Variants of a minibinder against Rhodopseudomonas palustris BioD

The target was BioD from Rhodopseudomonas palustris, the ATP-dependent dethiobiotin synthetase of biotin biosynthesis. The site spanned helix, strand and loop residues, mixing nonpolar side chains with charged, mostly acidic ones.

Target sequence: MTKPIVVTGTDTGIGKTVFAAALAGALDAFYWKPVQAGIEDETDRQAVLRLSGLPDARLLPEAYRLNTPASPHLAAEIDGVTIDAEALALPEIDGPLVVEGAGGLLVPLTRAITYIDIFARWRAPVVLCARTTLGTINHTLLSIEALRARAIPLLGVAFIGDENVESERVIVQIGRVPRLGRLPRLVEVTADALRAAFAQNFNTDDFLKDPAS

Starting binder, 63 residues: MKLSDMTPEEKEKNAYEWAERFFKENGIKLKKPFMLKPNGEYTPPFKAWLMDLWEKALEEAEQ

Structure prediction before any mutation:
């Protein structure tokens, strides 16, 4: 039975891929990035291969590989591709499946559909990644509201960055959301260092819980 | 048989037989439209992924 876990974030460039690699490695999970925009440089699937310790066989192919590193809707238009929401159905595998989104929750996939619409169709539990720097309280609380407005199961917030006790506490208190942990800034981002940091800062059981009961 | 000795048809047959075991071992259920076309053939991206995995597995076995 598939146990999907959606890794999404408050914004682009906050470290979702590094976090997803750590989680997938810790769970011995399958990994899936459904839509990759930008393939000239290292893709997110390639980064997860390098950082998770997982074999290639755990890293499922993207449903869409788009050439341009832009918002998915624009990258798709440039490539002459129409992203089909039905093509983004969750794969069925035995065990944990870490699914990485793109950008923030409302990033458009087409001119009619944002990624949060797909998350709502999946109804899979979500981990919300949030930076710890100035502005994170507002963006994280807005993201939490958007998820809840669509009845998307929210496991909790995973912070990424240097410690910020006040911001983390306020988000948890006002957002009424579990704190899953914080992935600290690493001097050197290697598979070994990432595995150790994840084990020290997160409890893997928190990611396999039923969000509803 | 070594990878270098196979025709494209032989590679495909060998890879598909290997893939059946791989799917069973990992509980992978083949689904449309991500993995399969409407006619039941593998989609090009999924086929490319399987062929790459098979080649790597064959090379490791030859060590």
């Amino acid at each position: 039975m598939t146990k999907p876990i959606v890794v999404t974030g408050t914004d682009t460039g906050i470290g979702k891929t590094v976090f997803a690699a750590a989680l997938a490695g810790a769970l011995d999970a399958f990994y899936w990035k459904p839509v990759q925009a930008g393939i000239e440089d290292e893709t997110d699937r390639q980064a997860v291969l390098r950082l998770s310790g997982l074999p290639d066989a755990r890293l499922l192919p993207e449903a869409y590989r788009l050439n341009t590193p832009a918002s998915p809707h624009l990258a798709a238009e440039i490539d002459g591709v129409t992203i089909d929401a039905e093509a983004l159905a969750l794969p069925e595998i035995d065990g944990p499946l870490v699914v990485e989104g793109a950008g923030g929750l409302l990033v458009p996939l087409t001119r009619a559909i944002t990624y949060i619409d797909i998350f709502a169709r999946w109804r899979a539990p979500v981990v919300l990644c949030a930076r710890t720097t100035l502005g994170t309280i507002n963006h994280t609380l807005l993201s939490i509201e958007a998820l809840r407005a669509r009845a998307i199961p929210l496991l909790g917030v995973a912070f990424i960055g240097d410690e910020n006790v006040e911001s983390e506490r306020v988000i948890v208190q006002i957002g009424r959301v579990p704190r899953l942990g914080r992935l600290p800034r690493l001097v050197e981002v290697t598979a070994d260092a990432l595995r150790a940091a994840f084990a020290q800062n997160f409890n893997t059981d928190d990611f396999l819980k039923d969000p509803a009961s | 048989m070594k990878l270098s000795d196979m025709t494209p048809e032989e590679k495909e047959k060998n890879a598909y037989e290997w893939a059946e075991r791989f799917f069973k071992e990992n509980g992978i259920k083949l689904k449309k439209p991500f993995m399969l076309k409407p006619n039941g053939e593998y989609t090009p991206p999924f086929k490319a992924w399987l062929m790459d995995l098979w080649e790597k597995a064959l090379e490791e076995a030859e060590q």

All structures were predicted and changes in binding were judged computationally, with nothing measured in the laboratory. Each step mutated the best design so far, called the parent, and was compared with it.

In step 1, F46L scored below the parent. F46, in the binder's second helix, had rested against target P61, which leucine only grazed, and the contacts of binder F34 shifted. An aromatic ring probably covered the proline better than the smaller side chain could.

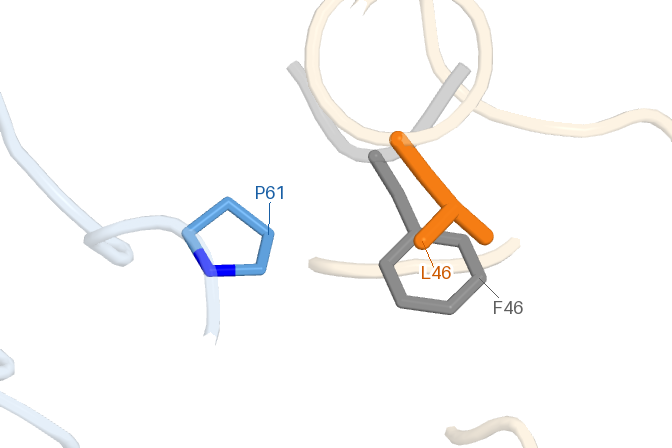
F46L beside target P61, with the old side chain in gray, the new one in orange and the target in blue. Only one of the repeated predictions is pictured each time, with dashes for its possible hydrogen bonds; the text follows the consensus of the predictions, so the two can differ.

Step 2, F22V, fell far below the parent. F22 in the first helix had lain against target A57, and the variant could not be placed reliably on the target. Valine is shorter and less suited to a helix, and either property may have contributed.

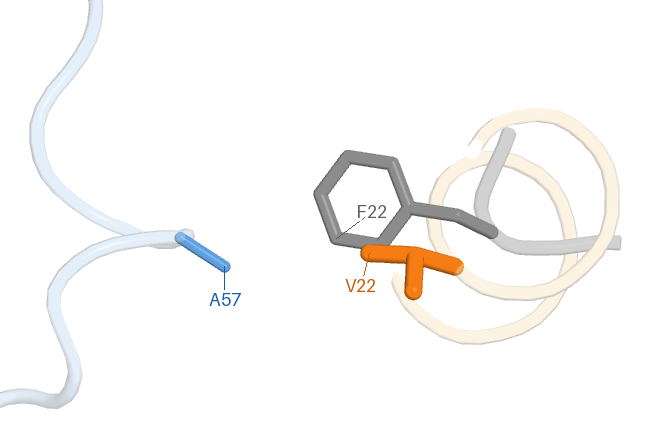
F22V with target A57.

K31R, in step 3, scored about level with the parent and was not kept. Arginine preserved this loop position's salt bridge to target E92, though not the close packing against it, consistent with one positive side chain standing in for another.

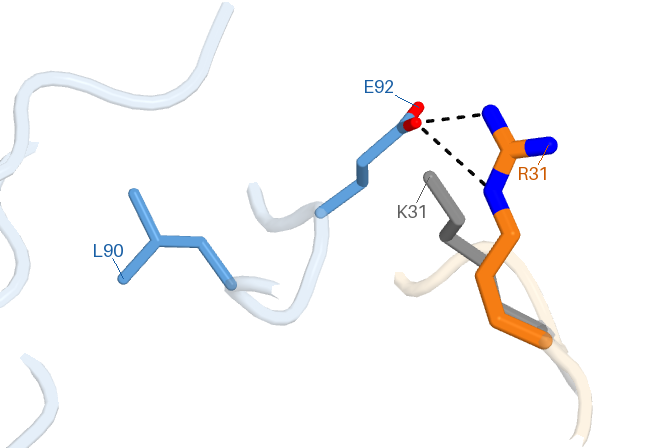
K31R with target L90 and E92.

Step 4 introduced G27E and scored far below the parent. The loop glycine had sat at the edge of target E92, I93 and D94, and no dependable binding mode was predicted after the mutation. Glutamate may have been repelled by the two acids, or the loop may have needed glycine's backbone freedom.

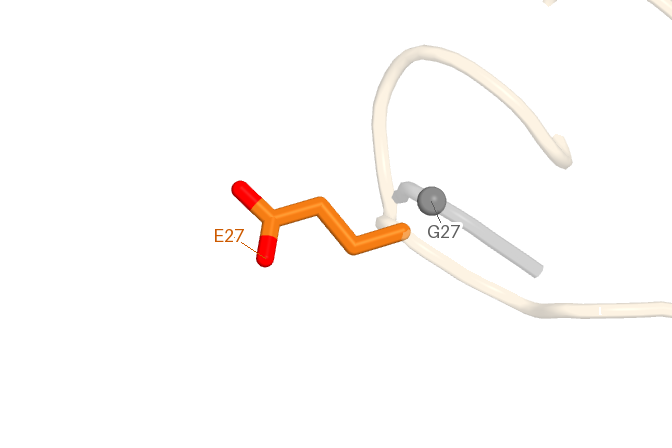
G27E, with the old binder laid onto the new pose and no target residue near enough to draw.

With W49Q in step 5, the design scored far below the parent. W49 in the second helix had contacted target L59, L60 and P61 and hydrogen-bonded to the L59 backbone. The variant's placement was uncertain. Glutamine can also donate a hydrogen bond, but probably could not replace the reach and broad surface of the indole ring.

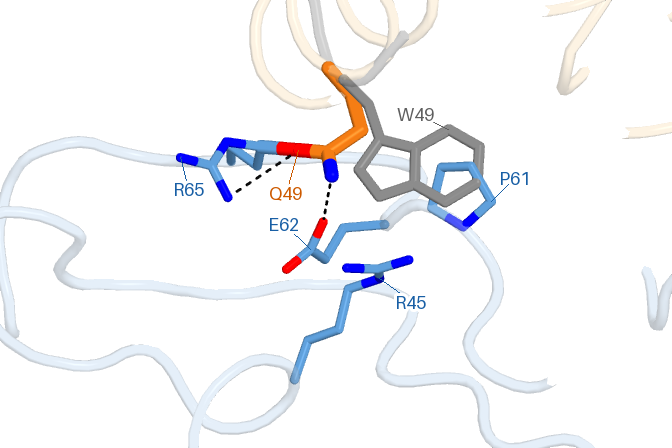
W49Q with target R45, P61, E62 and R65, the old binder laid onto the new pose.

In step 6, P45L scored above the parent and was carried forward. Proline in the second helix had only brushed target P61 and E62, whereas leucine reached target R65, although binder F34 lost contact with target P91. Leucine may have suited the nonpolar stem of the arginine, and removing proline may also have helped the helix.

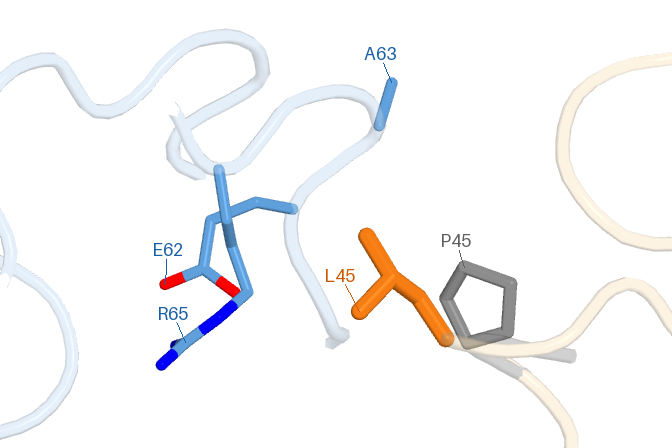
P45L with target E62, A63 and R65.

Step 7 combined G27H + M35G + L45Y and landed far below the parent. Loop residues G27 and M35 had lightly touched target residues 92–94 and P91, respectively, while L45 had met target R65. No reliable complex emerged, and the mutations could not be separated, although both variants that replaced G27 had fared badly.

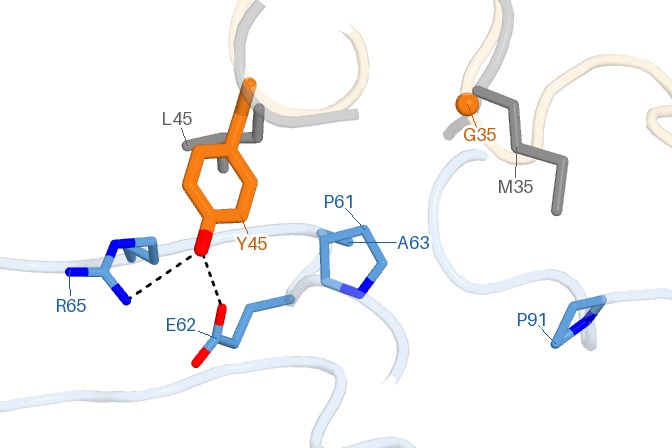
L45Y and M35G with target P61, E62, A63, R65 and P91.

K31S left the design roughly even with the parent in step 8 and was not retained. Serine gave up the salt bridge to target E92, while binder F34 and M35 gained contact with target P91. Together with K31R, this suggested that the charge at position 31 was dispensable.

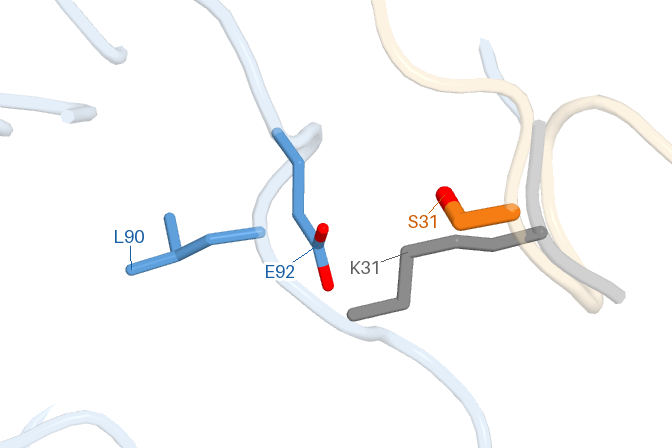
K31S with target L90 and E92.

Step 9, P33I, scored far below the parent. The loop proline had nestled against target E86 and A87, and the variant had no well-defined position on the target. Since isoleucine is also nonpolar, proline's ring shape or its restraint on the backbone probably mattered.

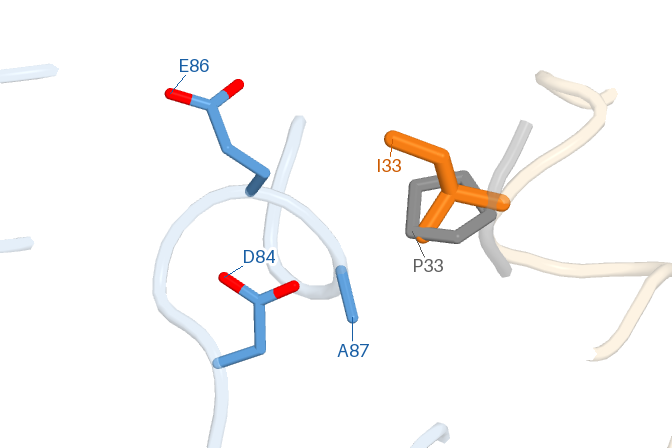
P33I with target D84, E86 and A87.

In step 10, F34S came in below the parent. The phenylalanine had extended from the loop to target W32, P61, E62 and A63, of which serine kept only A63. A small polar side chain apparently left this largely nonpolar patch poorly covered.

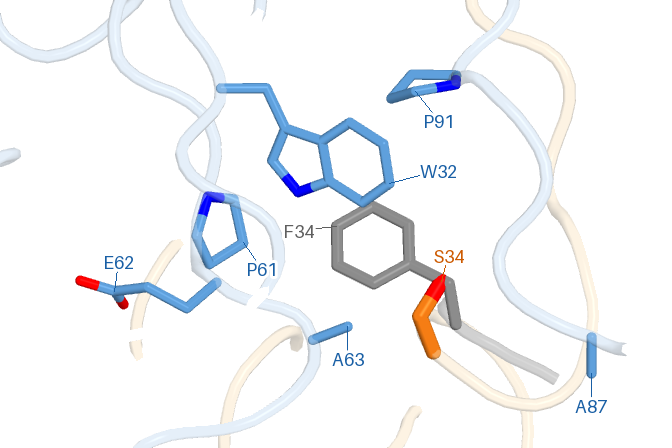
F34S with target W32, P61, E62, A63, A87 and P91.

K32S, in step 11, scored above the parent and was kept alongside P45L. The loop lysine had made no persistent target contact. Serine lay lightly against target A89, L90, P91 and E92, and binder F34 regained target P91. The smaller residue may have let the two loops settle closer together.

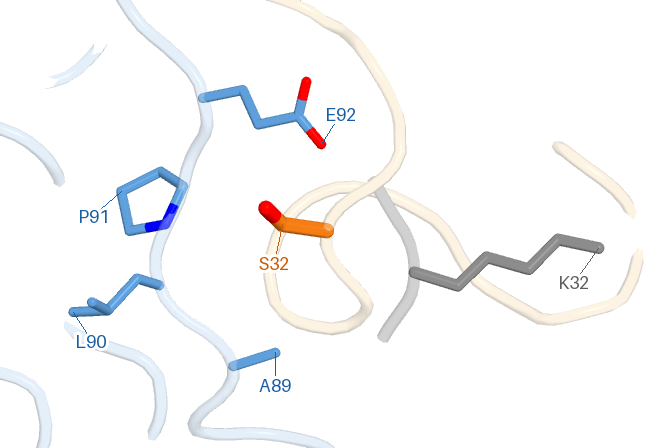
K32S with target A89, L90, P91 and E92, the old binder laid onto the new pose.

Step 12, F22Y + N26Q + L58M, probably scored below the parent and was set aside. Tyrosine maintained the contact with target A57. N26 in the first helix had touched target F30 and shared a backbone hydrogen bond with target D94, but glutamine only skimmed both. Binder position 58, in the second helix, had no stable target contact before or after. The apparent decline could not be assigned to one mutation.

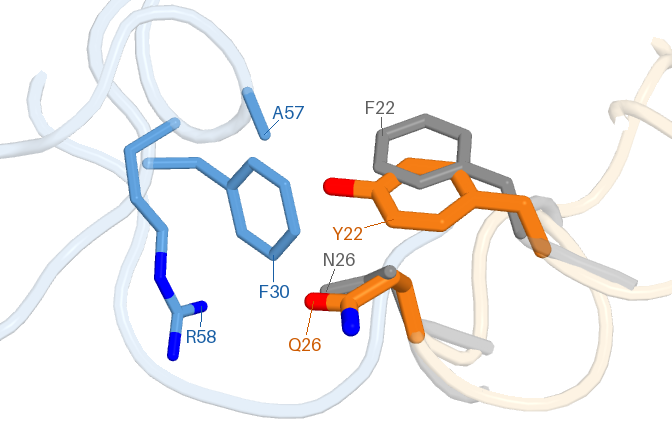
N26Q and F22Y with target F30, A57 and R58.

In step 13, N26Q + L30G + L58M scored slightly above the parent, and all three mutations were carried forward. Q26 again made only glancing contacts, and M58 made no lasting ones. Binder L30 had not engaged the target, but glycine there formed a backbone-to-backbone hydrogen bond with target E92, and binder S32 gained a hydrogen bond to the backbone of target L90. Glycine may have helped the loop align with the target, although this variant also differed from the previous one in retaining F22, so L30G was not isolated.

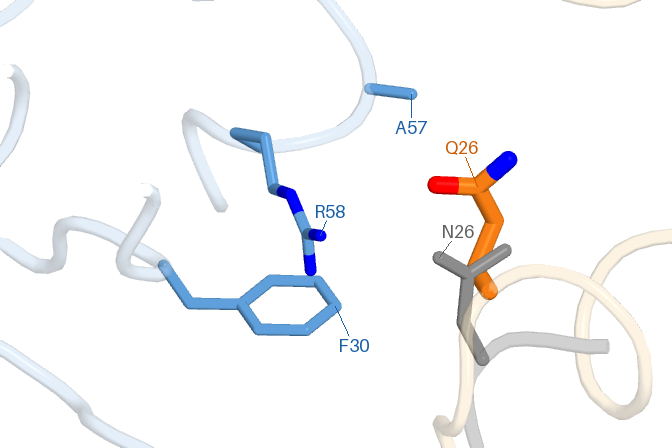
N26Q with target F30, A57 and R58.

P33A put step 14 far below the parent. Proline had contacted target E86, A87 and A89, whereas alanine scarcely reached A87, and the bond from binder S32 to target L90 disappeared. With both a larger and a smaller replacement faring badly, proline appeared to hold the loop in shape as well as supply contact.

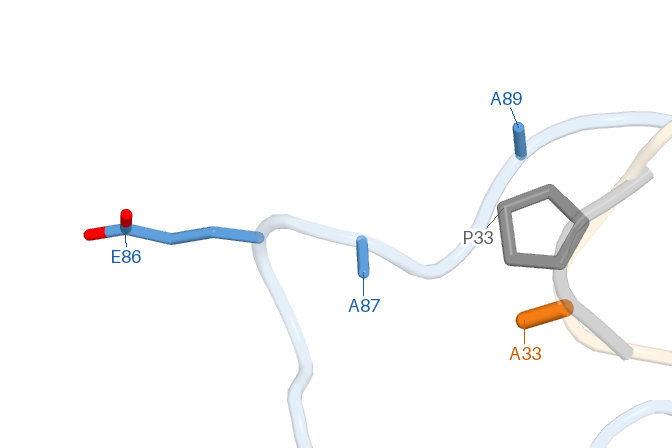
P33A with target E86, A87 and A89.

Step 15, F46I, scored below the parent. Isoleucine still met target P61, so that contact alone did not explain the result. The binder loop rearranged its contacts, with S32 losing its bond to target L90 and P33 leaving target E86 and A87. As with leucine, an aliphatic side chain seemed an imperfect substitute for the ring.

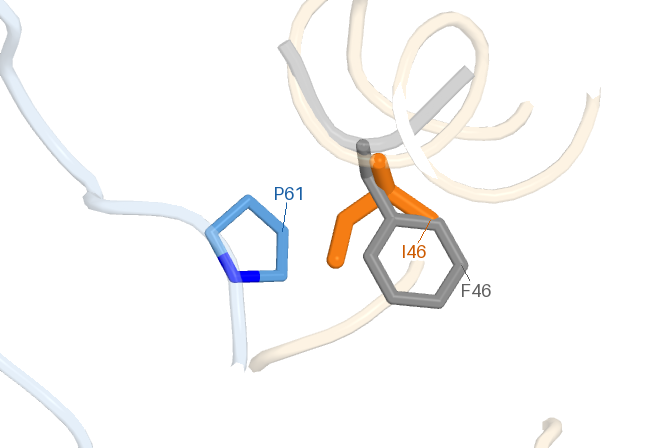
F46I with target P61.

In step 16, F22V + S32R + L36K scored far below the parent. Valine lost target A57. Arginine kept the hydrogen bond to target L90 and added a salt bridge to target E92, while loop position 36 remained without a stable contact. F22V was the likeliest cause, having produced a large drop alone in an earlier parent, but the other two mutations were not tested separately.

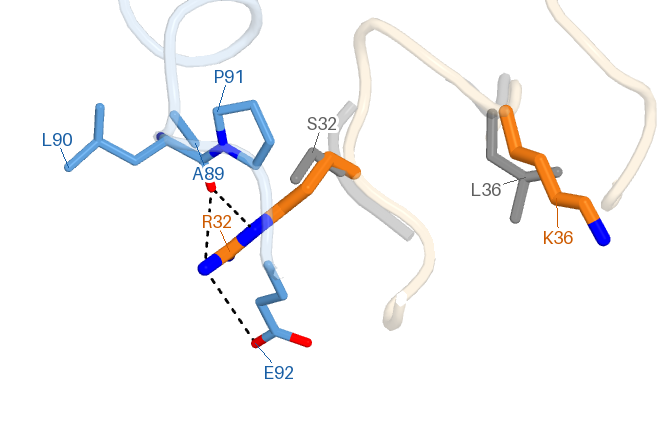
S32R and L36K with target A89, L90, P91 and E92.

The best design was that of step 13, carrying N26Q + L30G + K32S + P45L + L58M. It scored far above the starting binder, and its interface was predicted with confidence.

Final sequence: MKLSDMTPEEKEKNAYEWAERFFKEQGIKGKSPFMLKPNGEYTPLFKAWLMDLWEKAMEEAEQ

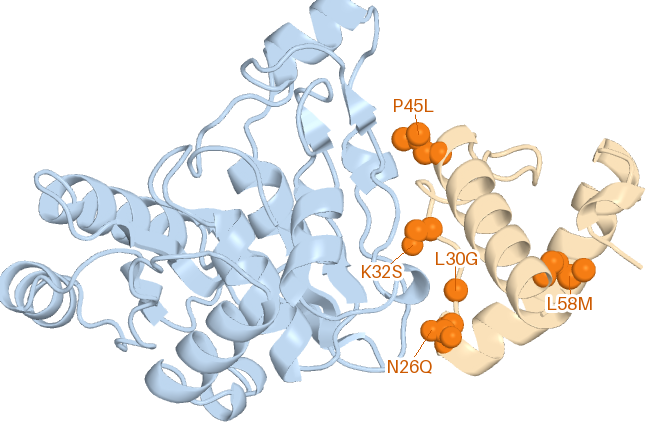
The final complex, with the target in pale blue, the binder in pale orange and side chains that differ from the start as orange spheres.

Overall, the predictions favored aromatic binder residues over the target's nonpolar surface: F22 against target A57, and F34, F46 and W49 around target P61, with W49 also bonding to the backbone of target L59. Leucine was preferred to proline at binder position 45, where it met target Y64 and R65. Binder L53 and K56 contacted target D56, the latter through a salt bridge, but neither was varied.

In the binder loop, the predictions favored P33 against target E86, A87 and A89, and small residues that hydrogen-bonded to the target backbone: G27 to D94, S32 to L90 and, less certainly, G30 to E92. Position 31 tolerated lysine, arginine or serine. For predicted binding, the changes to avoid were replacing any of the four aromatic residues with a smaller nonaromatic one, removing P33, and putting an acidic or possibly any bulky side chain at position 27.